# Reading a minibinder interface on thymidine kinase

The starting design is a helical minibinder of 89 residues, modelled against a thymidine kinase from a viral metagenome.

Target sequence: MLSLTLGCMFSGKTTALIQNKVEGVHMILDYDTSDATSYSISLLHSHDGDMVHCIKTKALMSIDISTADIISINEAQFFPDLVSFVQDALKQRKRVYVYGLDGDFQQKPFGDILSLIPFADSYTKLYARCVCGARAPFSKRTSTNTLQYAPHDTYRPSCRDCLTHV

Starting design: MEEELKIAEKLLKIAKKAAKFADGEAKKQLEEIINDLEYFLENPDEAIEKGKEALEEQIKFFRMVLEMVINKLPGPIKKILKRALRRLQ

The predicted pose of the binder on its target:
């Protein structure tokens, strides 16, 4: 089973991950934005203050999943080995939940997460709230940086009107 | 909840023994597990507040990651520590 939860920054994807009640050994994988060269044990925080233990990694295929029943992948758009890992996990009959950005700050596809849609049993797109009050499906970068990979940059959720308004 | 805390104490003991035989990244990962388990055991009010179900999930997580790191250890000590993990049930 493969389930995708997509959406812009601040759309509640991390809360959805933490609130997903599953039975069995649940492995939570989060993309490591630090300089670490191997996985580490950490905490994943939601906006609501909930916490769960997770594994921070830069490479999904480096993680031994043999003891896990359920695998959740946070910030999945950042993993270059996402598709290979998900296919391998499904062959091992793991239940896989994928969470991440469908589009970057320029509304271009972000990583390989969208390529999983044909293999998914289900997918959902979440929305945030724009400063104007409208539903916000987009991540607006507030800096002038043009690099797609900028996990430490500044962002706001945006509706289409506020995205194109200058 | 006392059963889960006793399991956590046993996991901590196994993790500390594993750290004596580990080096490099495996030792670092074991130290992270040890620090998290010590914090968990030293702050039982936080664990109690979250309830039994949340506590059981945390124990399952610690057991899983400890086994992952133990699998990196040399064969003799790996076998001993994996047997100890299985007995925790």
């Amino acid at each position: 089973m493969l389930s995708l939860t997509l959406g812009c920054m601040f759309s509640g994807k991390t809360t959805a991950l933490i609130q997903n009640k599953v039975e069995g050994v649940h492995m939570i994988l989060d993309y490591d934005t630090s300089d670490a060269t191997s996985y580490s044990i950490s905490l994943l925080h939601s906006h609501d203050g909930d916490m769960v233990h997770c594994i921070k990694t830069k490479a999904l295929m480096s993680i031994d999943i043999s003891t896990a029943d359920i695998i959740s992948i946070n910030e999945a758009q950042f993993f270059p080995d996402l598709v290979s890992f998900v296919q391998d996990a499904l062959k091992q009959r793991k239940r896989v939940y994928v969470y991440g950005l469908d589009g970057d700050f320029q509304q271009k596809p972000f990583g390989d997460i969208l390529s999983l849609i044909p293999f998914a049993d289900s997918y959902t797109k979440l929305y945030a709230r724009c400063v104007c009050g409208a539903r916000a499906p987009f991540s607006k970068r507030t800096s002038t940086n043009t690099l797609q990979y900028a996990p430490h940059d500044t962002y706001r959720p945006s509706c289409r009107d506020c995205l194109t308004h200058v | 909840m006392e059963e889960e805390l006793k399991i956590a104490e046993k996991l901590l003991k196994i993790a500390k023994k594993a750290a004596k035989f580990a080096d490099g990244e495996a030792k670092k990962q074991l130290e992270e597990i040890i620090n998290d388990l010590e914090y968990f055991l030293e702050n039982p009010d936080e664990a109690i507040e979250k309830g039994k179900e949340a506590l059981e999930e945390q124990i399952k997580f610690f057991r899983m990651v400890l086994e992952m790191v133990i699998n990196k250890l040399p064969g003799p000590i790996k076998k001993i520590l994996k047997r100890a993990l299985r007995r925790l049930q």

The binder rests helices 2 and 4 on the target's strands and adjoining loops. From helix 2, Glu25, Gln29 and Glu32 follow the target from Ser38 to Ile41. From helix 4, Phe61, Met64, Val65 and Met68 cover a patch that includes the target's Val25, Met27, Ile41 and Ile55. On either side, the binder's Gln58 and Phe62 meet target His53, and its Lys72 meets target Tyr39.

All structures here, and all verdicts on whether binding rises, falls or holds, are computed rather than measured. Each mutant is compared with the parent sequence, meaning the best design up to that point.

## 1. Ile33Glu

After Ile33Glu, the binder is predicted to show a large loss in affinity relative to the parent sequence. Ile33, on helix 2, only grazes target Ile41, yet the mutant has no reliable bound pose. A carboxylate is probably costly beside this hydrophobic surface, and may also disturb the binder's own packing.

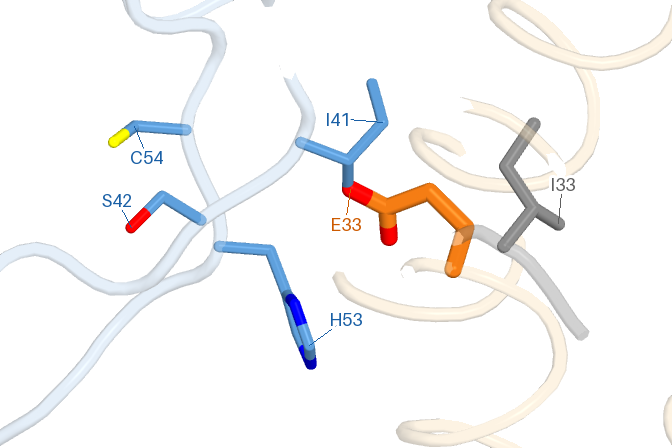
Ile33Glu laid onto the parent's pose near target Ile41, Ser42, His53 and Cys54, with the old side chain gray, the new one orange and target residues blue. These views use one predicted model apiece and draw its polar contacts as dashes; the text counts only contacts that most of the models share.

## 2. Asn71Lys

After Asn71Lys, the predicted affinity is higher. Asn71, on helix 4, hardly reaches target Asp64. The longer, positively charged lysine forms a salt bridge with it and a hydrogen bond to target Ser66, which likely explains the gain. The edit joins the parent sequence.

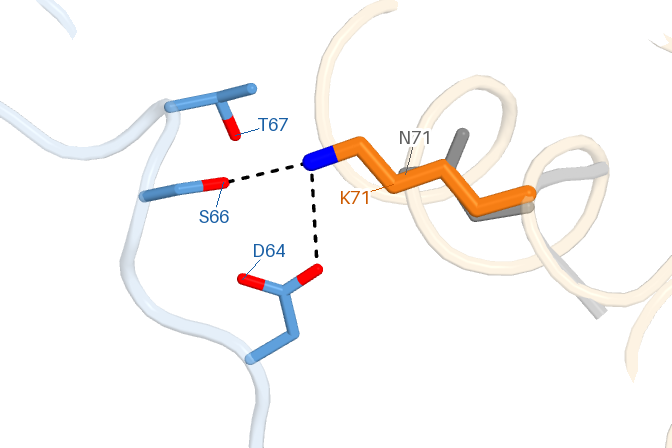
Asn71Lys with target Asp64, Ser66 and Thr67.

## 3. Phe62Tyr

With Phe62Tyr, modelled binding suffers. Phe62, on helix 4, lies against target His53. Tyrosine keeps that contact and adds a hydrogen bond to the histidine, against which binder Gln58 also settles. These contacts do not explain the loss, and they show that an extra hydrogen bond need not help. Phe62 stays.

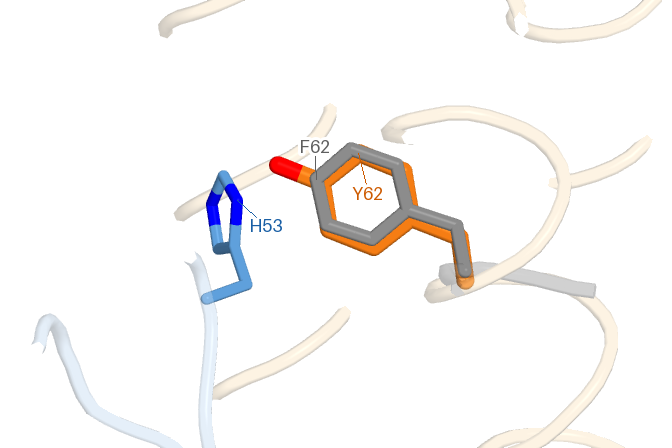
Phe62Tyr with target His53.

## 4. Val65Phe

If Val65Phe is engineered into this binder, the target is expected to find it a looser partner. Val65, on helix 4, sits against target Ile41 and Ile55, and phenylalanine extends the contact to Tyr39 and Ser40. Binder Gln58 gains contact with target His53, but Gln29 loses a hydrogen bond to target Tyr39. The ring may crowd a space that suits valine, which is retained.

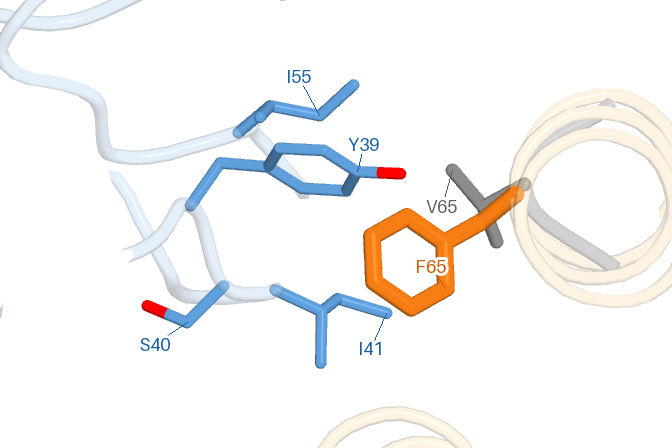
Val65Phe with target Tyr39, Ser40, Ile41 and Ile55.

## 5. Lys72Arg

After Lys72Arg, the binder shows roughly the same predicted affinity as the parent sequence. Lys72, on helix 4, leans on target Tyr39 and hydrogen-bonds to it. Arginine gives up the packing but keeps the bond, so either long, basic side chain seems to serve. The parent keeps lysine.

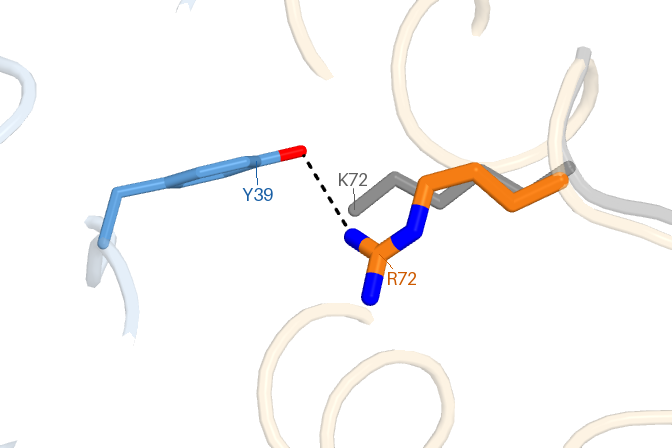
Lys72Arg with target Tyr39.

## 6. Glu32Gly

After Glu32Gly, the computed affinity is much lower. Glu32, on helix 2, lies along target Ser40 and Ile41 and hydrogen-bonds to the Ile41 backbone. Glycine makes no lasting contact. The edit probably removes an anchor on the strand, and glycine may weaken the helix too. It is discarded.

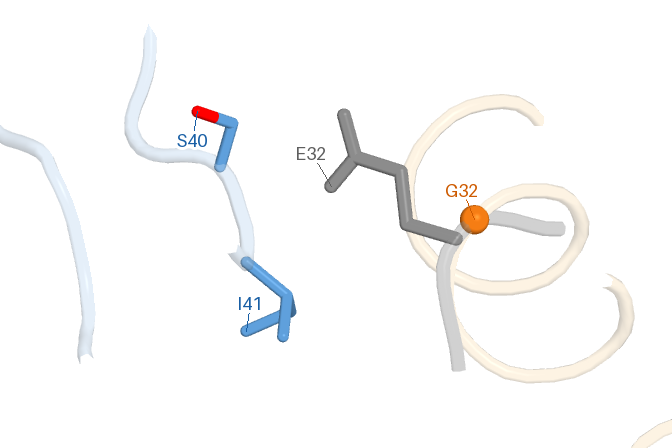
Glu32Gly with target Ser40 and Ile41.

## 7. Glu25Arg, Met68Tyr and Lys71Glu

With Glu25Arg, Met68Tyr and Lys71Glu together, predicted binding suffers badly, and no dependable pose emerges. In the parent, Glu25 on helix 2 touches target Ser38, while on helix 4 Met68 covers target Tyr39 and Ile55 and Lys71 pairs with target Asp64. Repulsion between Glu71 and that aspartate is plausible, but the edits cannot be judged separately. None is kept.

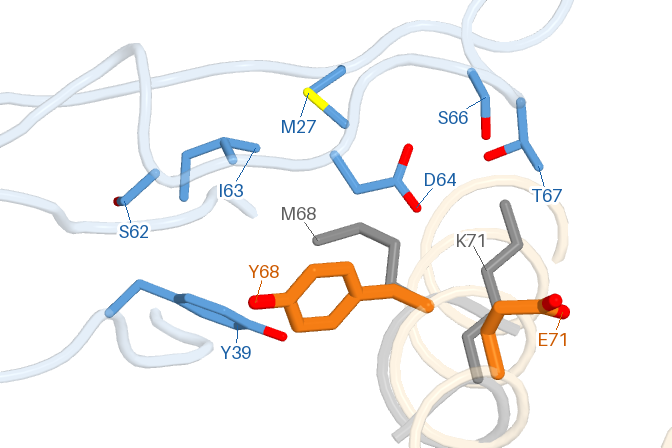
Met68Tyr and Lys71Glu laid onto the parent's pose near target Met27, Tyr39, Asp64 and Ser66.

## 8. Asp36His

If Asp36His is introduced, the target is predicted to find the binder a tighter partner. Asp36, on helix 2, only brushes target Ile41 and His53. Histidine fits against the target's Ile41, Ser42, Leu43 and His53, and hydrogen-bonds to His53 and the Ile41 backbone. A ring that can both pack and bond appears to suit this mixed surface better than a small acid. The edit is carried forward.

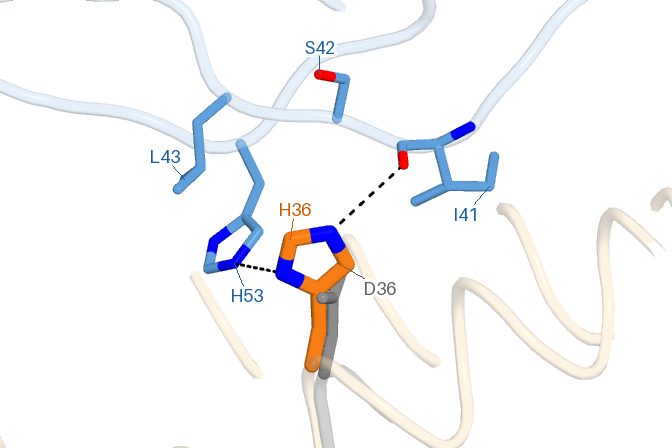
Asp36His with target Ile41, Ser42, Leu43 and His53.

## 9. Glu32Arg, Gln58Arg and Phe62Arg

After Glu32Arg, Gln58Arg and Phe62Arg, the binder shows a steep predicted loss in affinity, and its placement becomes uncertain. The edits replace helix 2's Glu32 anchor on target Ile41, along with helix 4's Phe62 and the lightly touching Gln58 beside target His53. Large cations may fit poorly here, though no single edit can be blamed. The parent is unchanged.

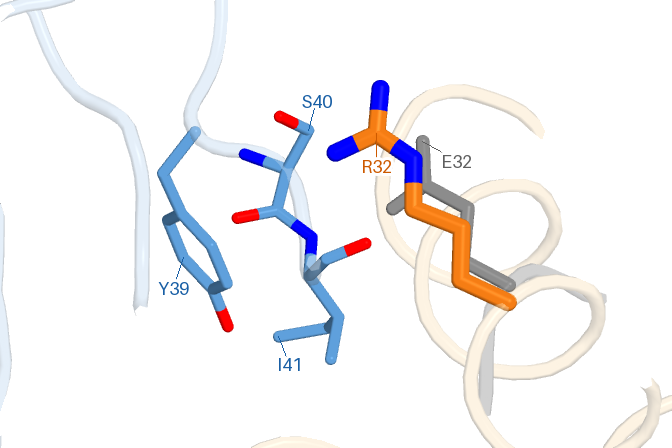
Glu32Arg laid onto the parent's pose near target Tyr39, Ser40 and Ile41.

## 10. Glu32Val, Phe62Ile and Val69Leu

After Glu32Val, Phe62Ile and Val69Leu, the expected affinity is far lower, with no trustworthy pose. Valine's side chain cannot make Glu32's hydrogen bond to target Ile41, and isoleucine lacks the flat ring that Phe62 offers target His53. Val69, on helix 4, only skims target Tyr39 in the parent. Each edit's share is unknown, and all are dropped.

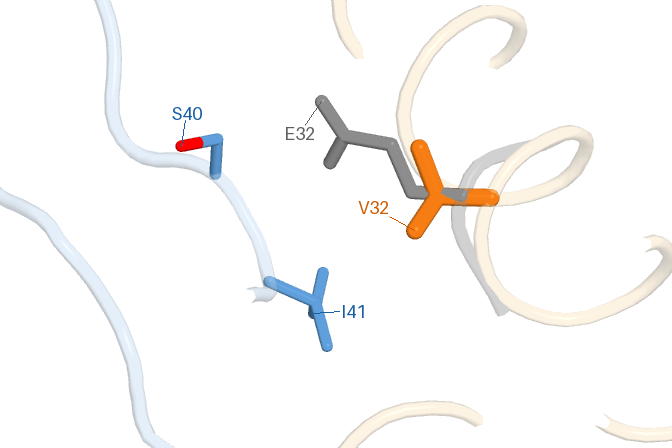
Glu32Val with target Ser40 and Ile41.

## 11. Glu57Asp, Lys60Ile and Met68Leu

With Glu57Asp, Lys60Ile and Met68Leu, all on helix 4, computed binding suffers. Position 57 loses its faint touch on target Val22, while Ile60 packs against target Val25, which lysine only grazed. Leu68 meets target Asp64 instead of Tyr39 and Ile55. Binder Glu32 also loses packing on target Ile41, and Lys72 its hydrogen bond to Tyr39. Together these losses may outweigh the new contacts, and the edits are set aside.

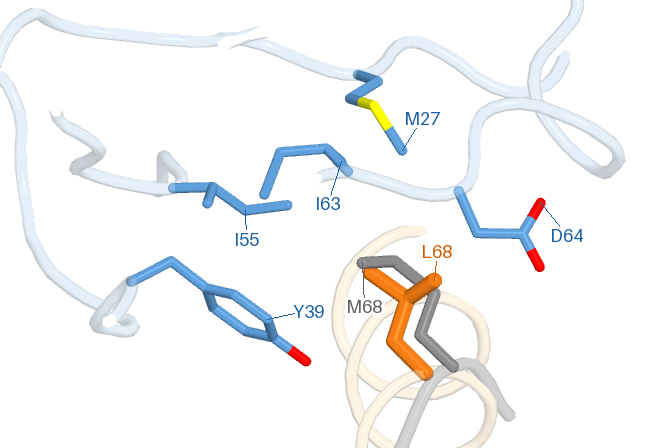
Met68Leu with target Met27, Tyr39, Ile55, Ile63 and Asp64.

## 12. Met64Arg

If Met64Arg is engineered in, the target is expected to find the binder a far looser partner. Met64, on helix 4, rests on target Val25 and Met27, whereas the arginine mutant cannot be placed with confidence. Burying a charge against these nonpolar side chains is the likely penalty. Methionine stays.

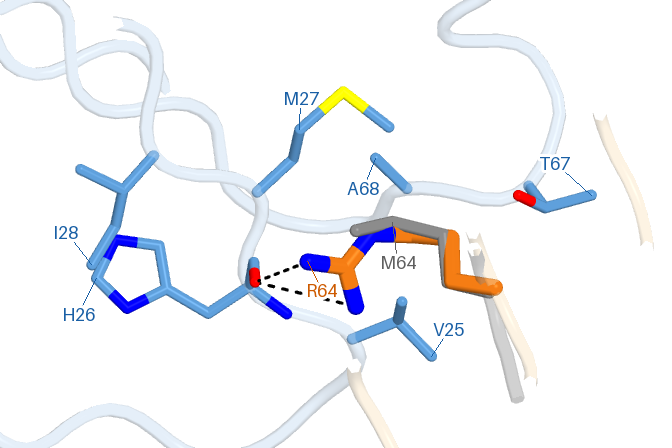
Met64Arg with nearby target residues, including Val25, Met27 and Ala68.

## 13. Ile59Val

After Ile59Val, the binder shows approximate parity with the parent sequence in predicted affinity. Neither side chain at this helix 4 position makes sustained contact with the target, so trimming a carbon apparently matters little. The edit is not adopted.

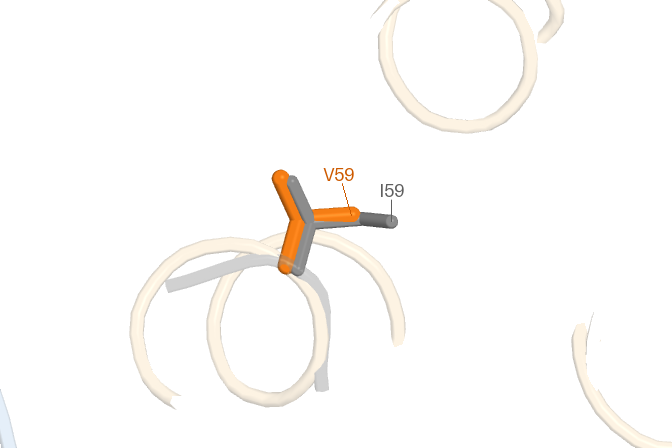
Ile59Val, with no target residue close enough to be drawn.

## 14. Pro44Lys, Ala54Asp and Glu57Arg

After Pro44Lys, Ala54Asp and Glu57Arg, the modelled affinity is higher. Position 44, on helix 3, stays clear of the target. On helix 4, Asp54 forms a salt bridge with target Lys21 where alanine made no steady contact. Arg57 packs against that same lysine despite their like charges, whereas Glu57 merely brushed target Val22. Binder His36 loses its hydrogen bond to target His53. The salt bridge may contribute, but the gain belongs to the set, and all three edits enter the parent sequence.

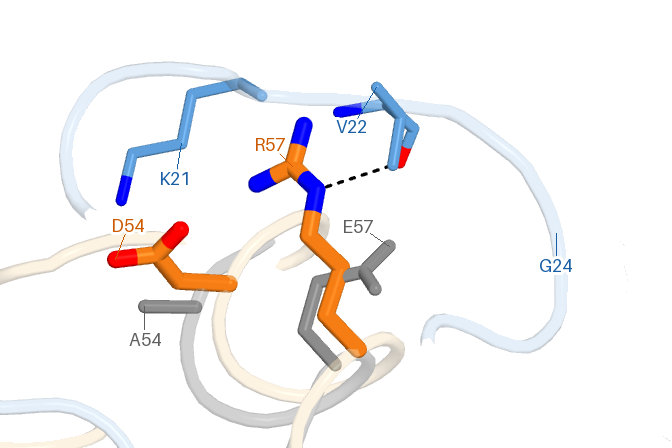
Glu57Arg and Ala54Asp with target Lys21, Val22 and Gly24.

## 15. Leu5Phe, Lys6Arg and Gln89Asn

With Leu5Phe, Lys6Arg and Gln89Asn, predicted binding is essentially unaffected. Positions 5 and 6 lie on helix 1 and position 89 in the terminal loop. None engages the target before or after, which is consistent with the outcome. The parent remains as it is.

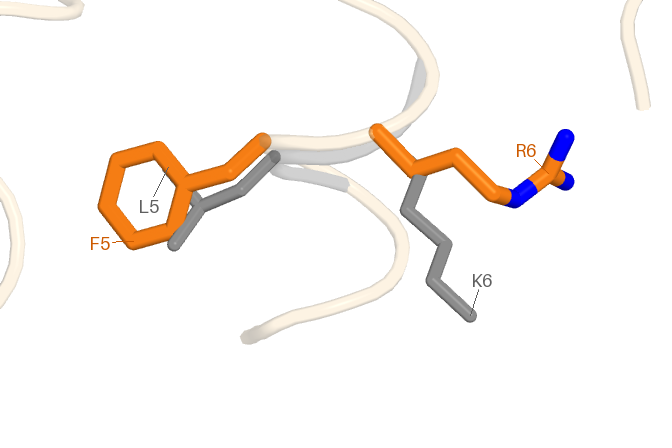
Leu5Phe and Lys6Arg, with no target residue near enough to be drawn.

## 16. Glu32Ala, Phe61Gln and Glu67Asp

If Glu32Ala, Phe61Gln and Glu67Asp are introduced, the target is predicted to find the binder a much looser partner. Ala32 loses the hold on target Ser40 and Ile41, and Asp67 on helix 4 loses a slight touch on target Thr67. Phe61 spans the target's Ile41, His53, Cys54 and Ile55, but glutamine meets only Val52 and His53, bonding to the latter's backbone.

The pose shifts. Binder Gln29 leaves target Tyr39 for Ser40 and the Ile41 backbone, Glu25 leaves target Ser38, and His36 regains its bond to target His53. These new polar contacts seem unable to replace the lost anchor and hydrophobic packing. The edits are rejected.

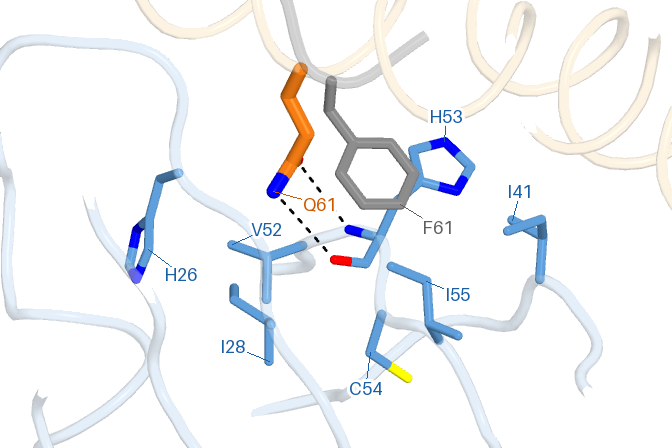
Phe61Gln with nearby target residues, including Ile41, Val52, His53, Cys54 and Ile55.

## What this target asks of a binder

The best design overall is mutant 14, which carries Asp36His, Pro44Lys, Ala54Asp, Glu57Arg and Asn71Lys. Its interface is modelled with confidence, and its predicted binding is far better than the starting design's.

Final design: MEEELKIAEKLLKIAKKAAKFADGEAKKQLEEIINHLEYFLENKDEAIEKGKEDLERQIKFFRMVLEMVIKKLPGPIKKILKRALRRLQ

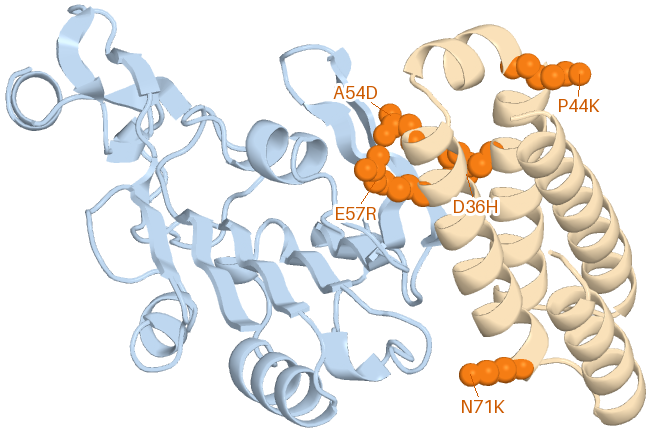
The final complex, with the target pale blue, the binder pale orange and side chains that differ from the start as orange spheres.

The predictions favor a nonpolar center on binder helix 4, with Phe61, Met64, Val65 and Met68 covering the target's Val25, Met27, Tyr39, Ile41 and Ile55, and Phe62 against target His53. Single edits support the choices at 62, 64 and 65, while the evidence at 61 and 68 comes from contacts and combined edits.

On helix 2, they favor side chains that hydrogen-bond to the target's backbone, Gln29 at Tyr39 and Glu32 and His36 at Ile41, with a hydrophobic Ile33 alongside. At the rim, they favor Lys71 opposite target Asp64 and accept lysine or arginine at 72 beside target Tyr39. Asp54 and Arg57 near target Lys21 are supported only together with Lys44.

The predictions argue against an acid at 33, arginine at 64, a bulky ring at 65 and an added hydroxyl at 62. They also argue against giving up Glu32, since every mutant lacking it is computed to bind far worse.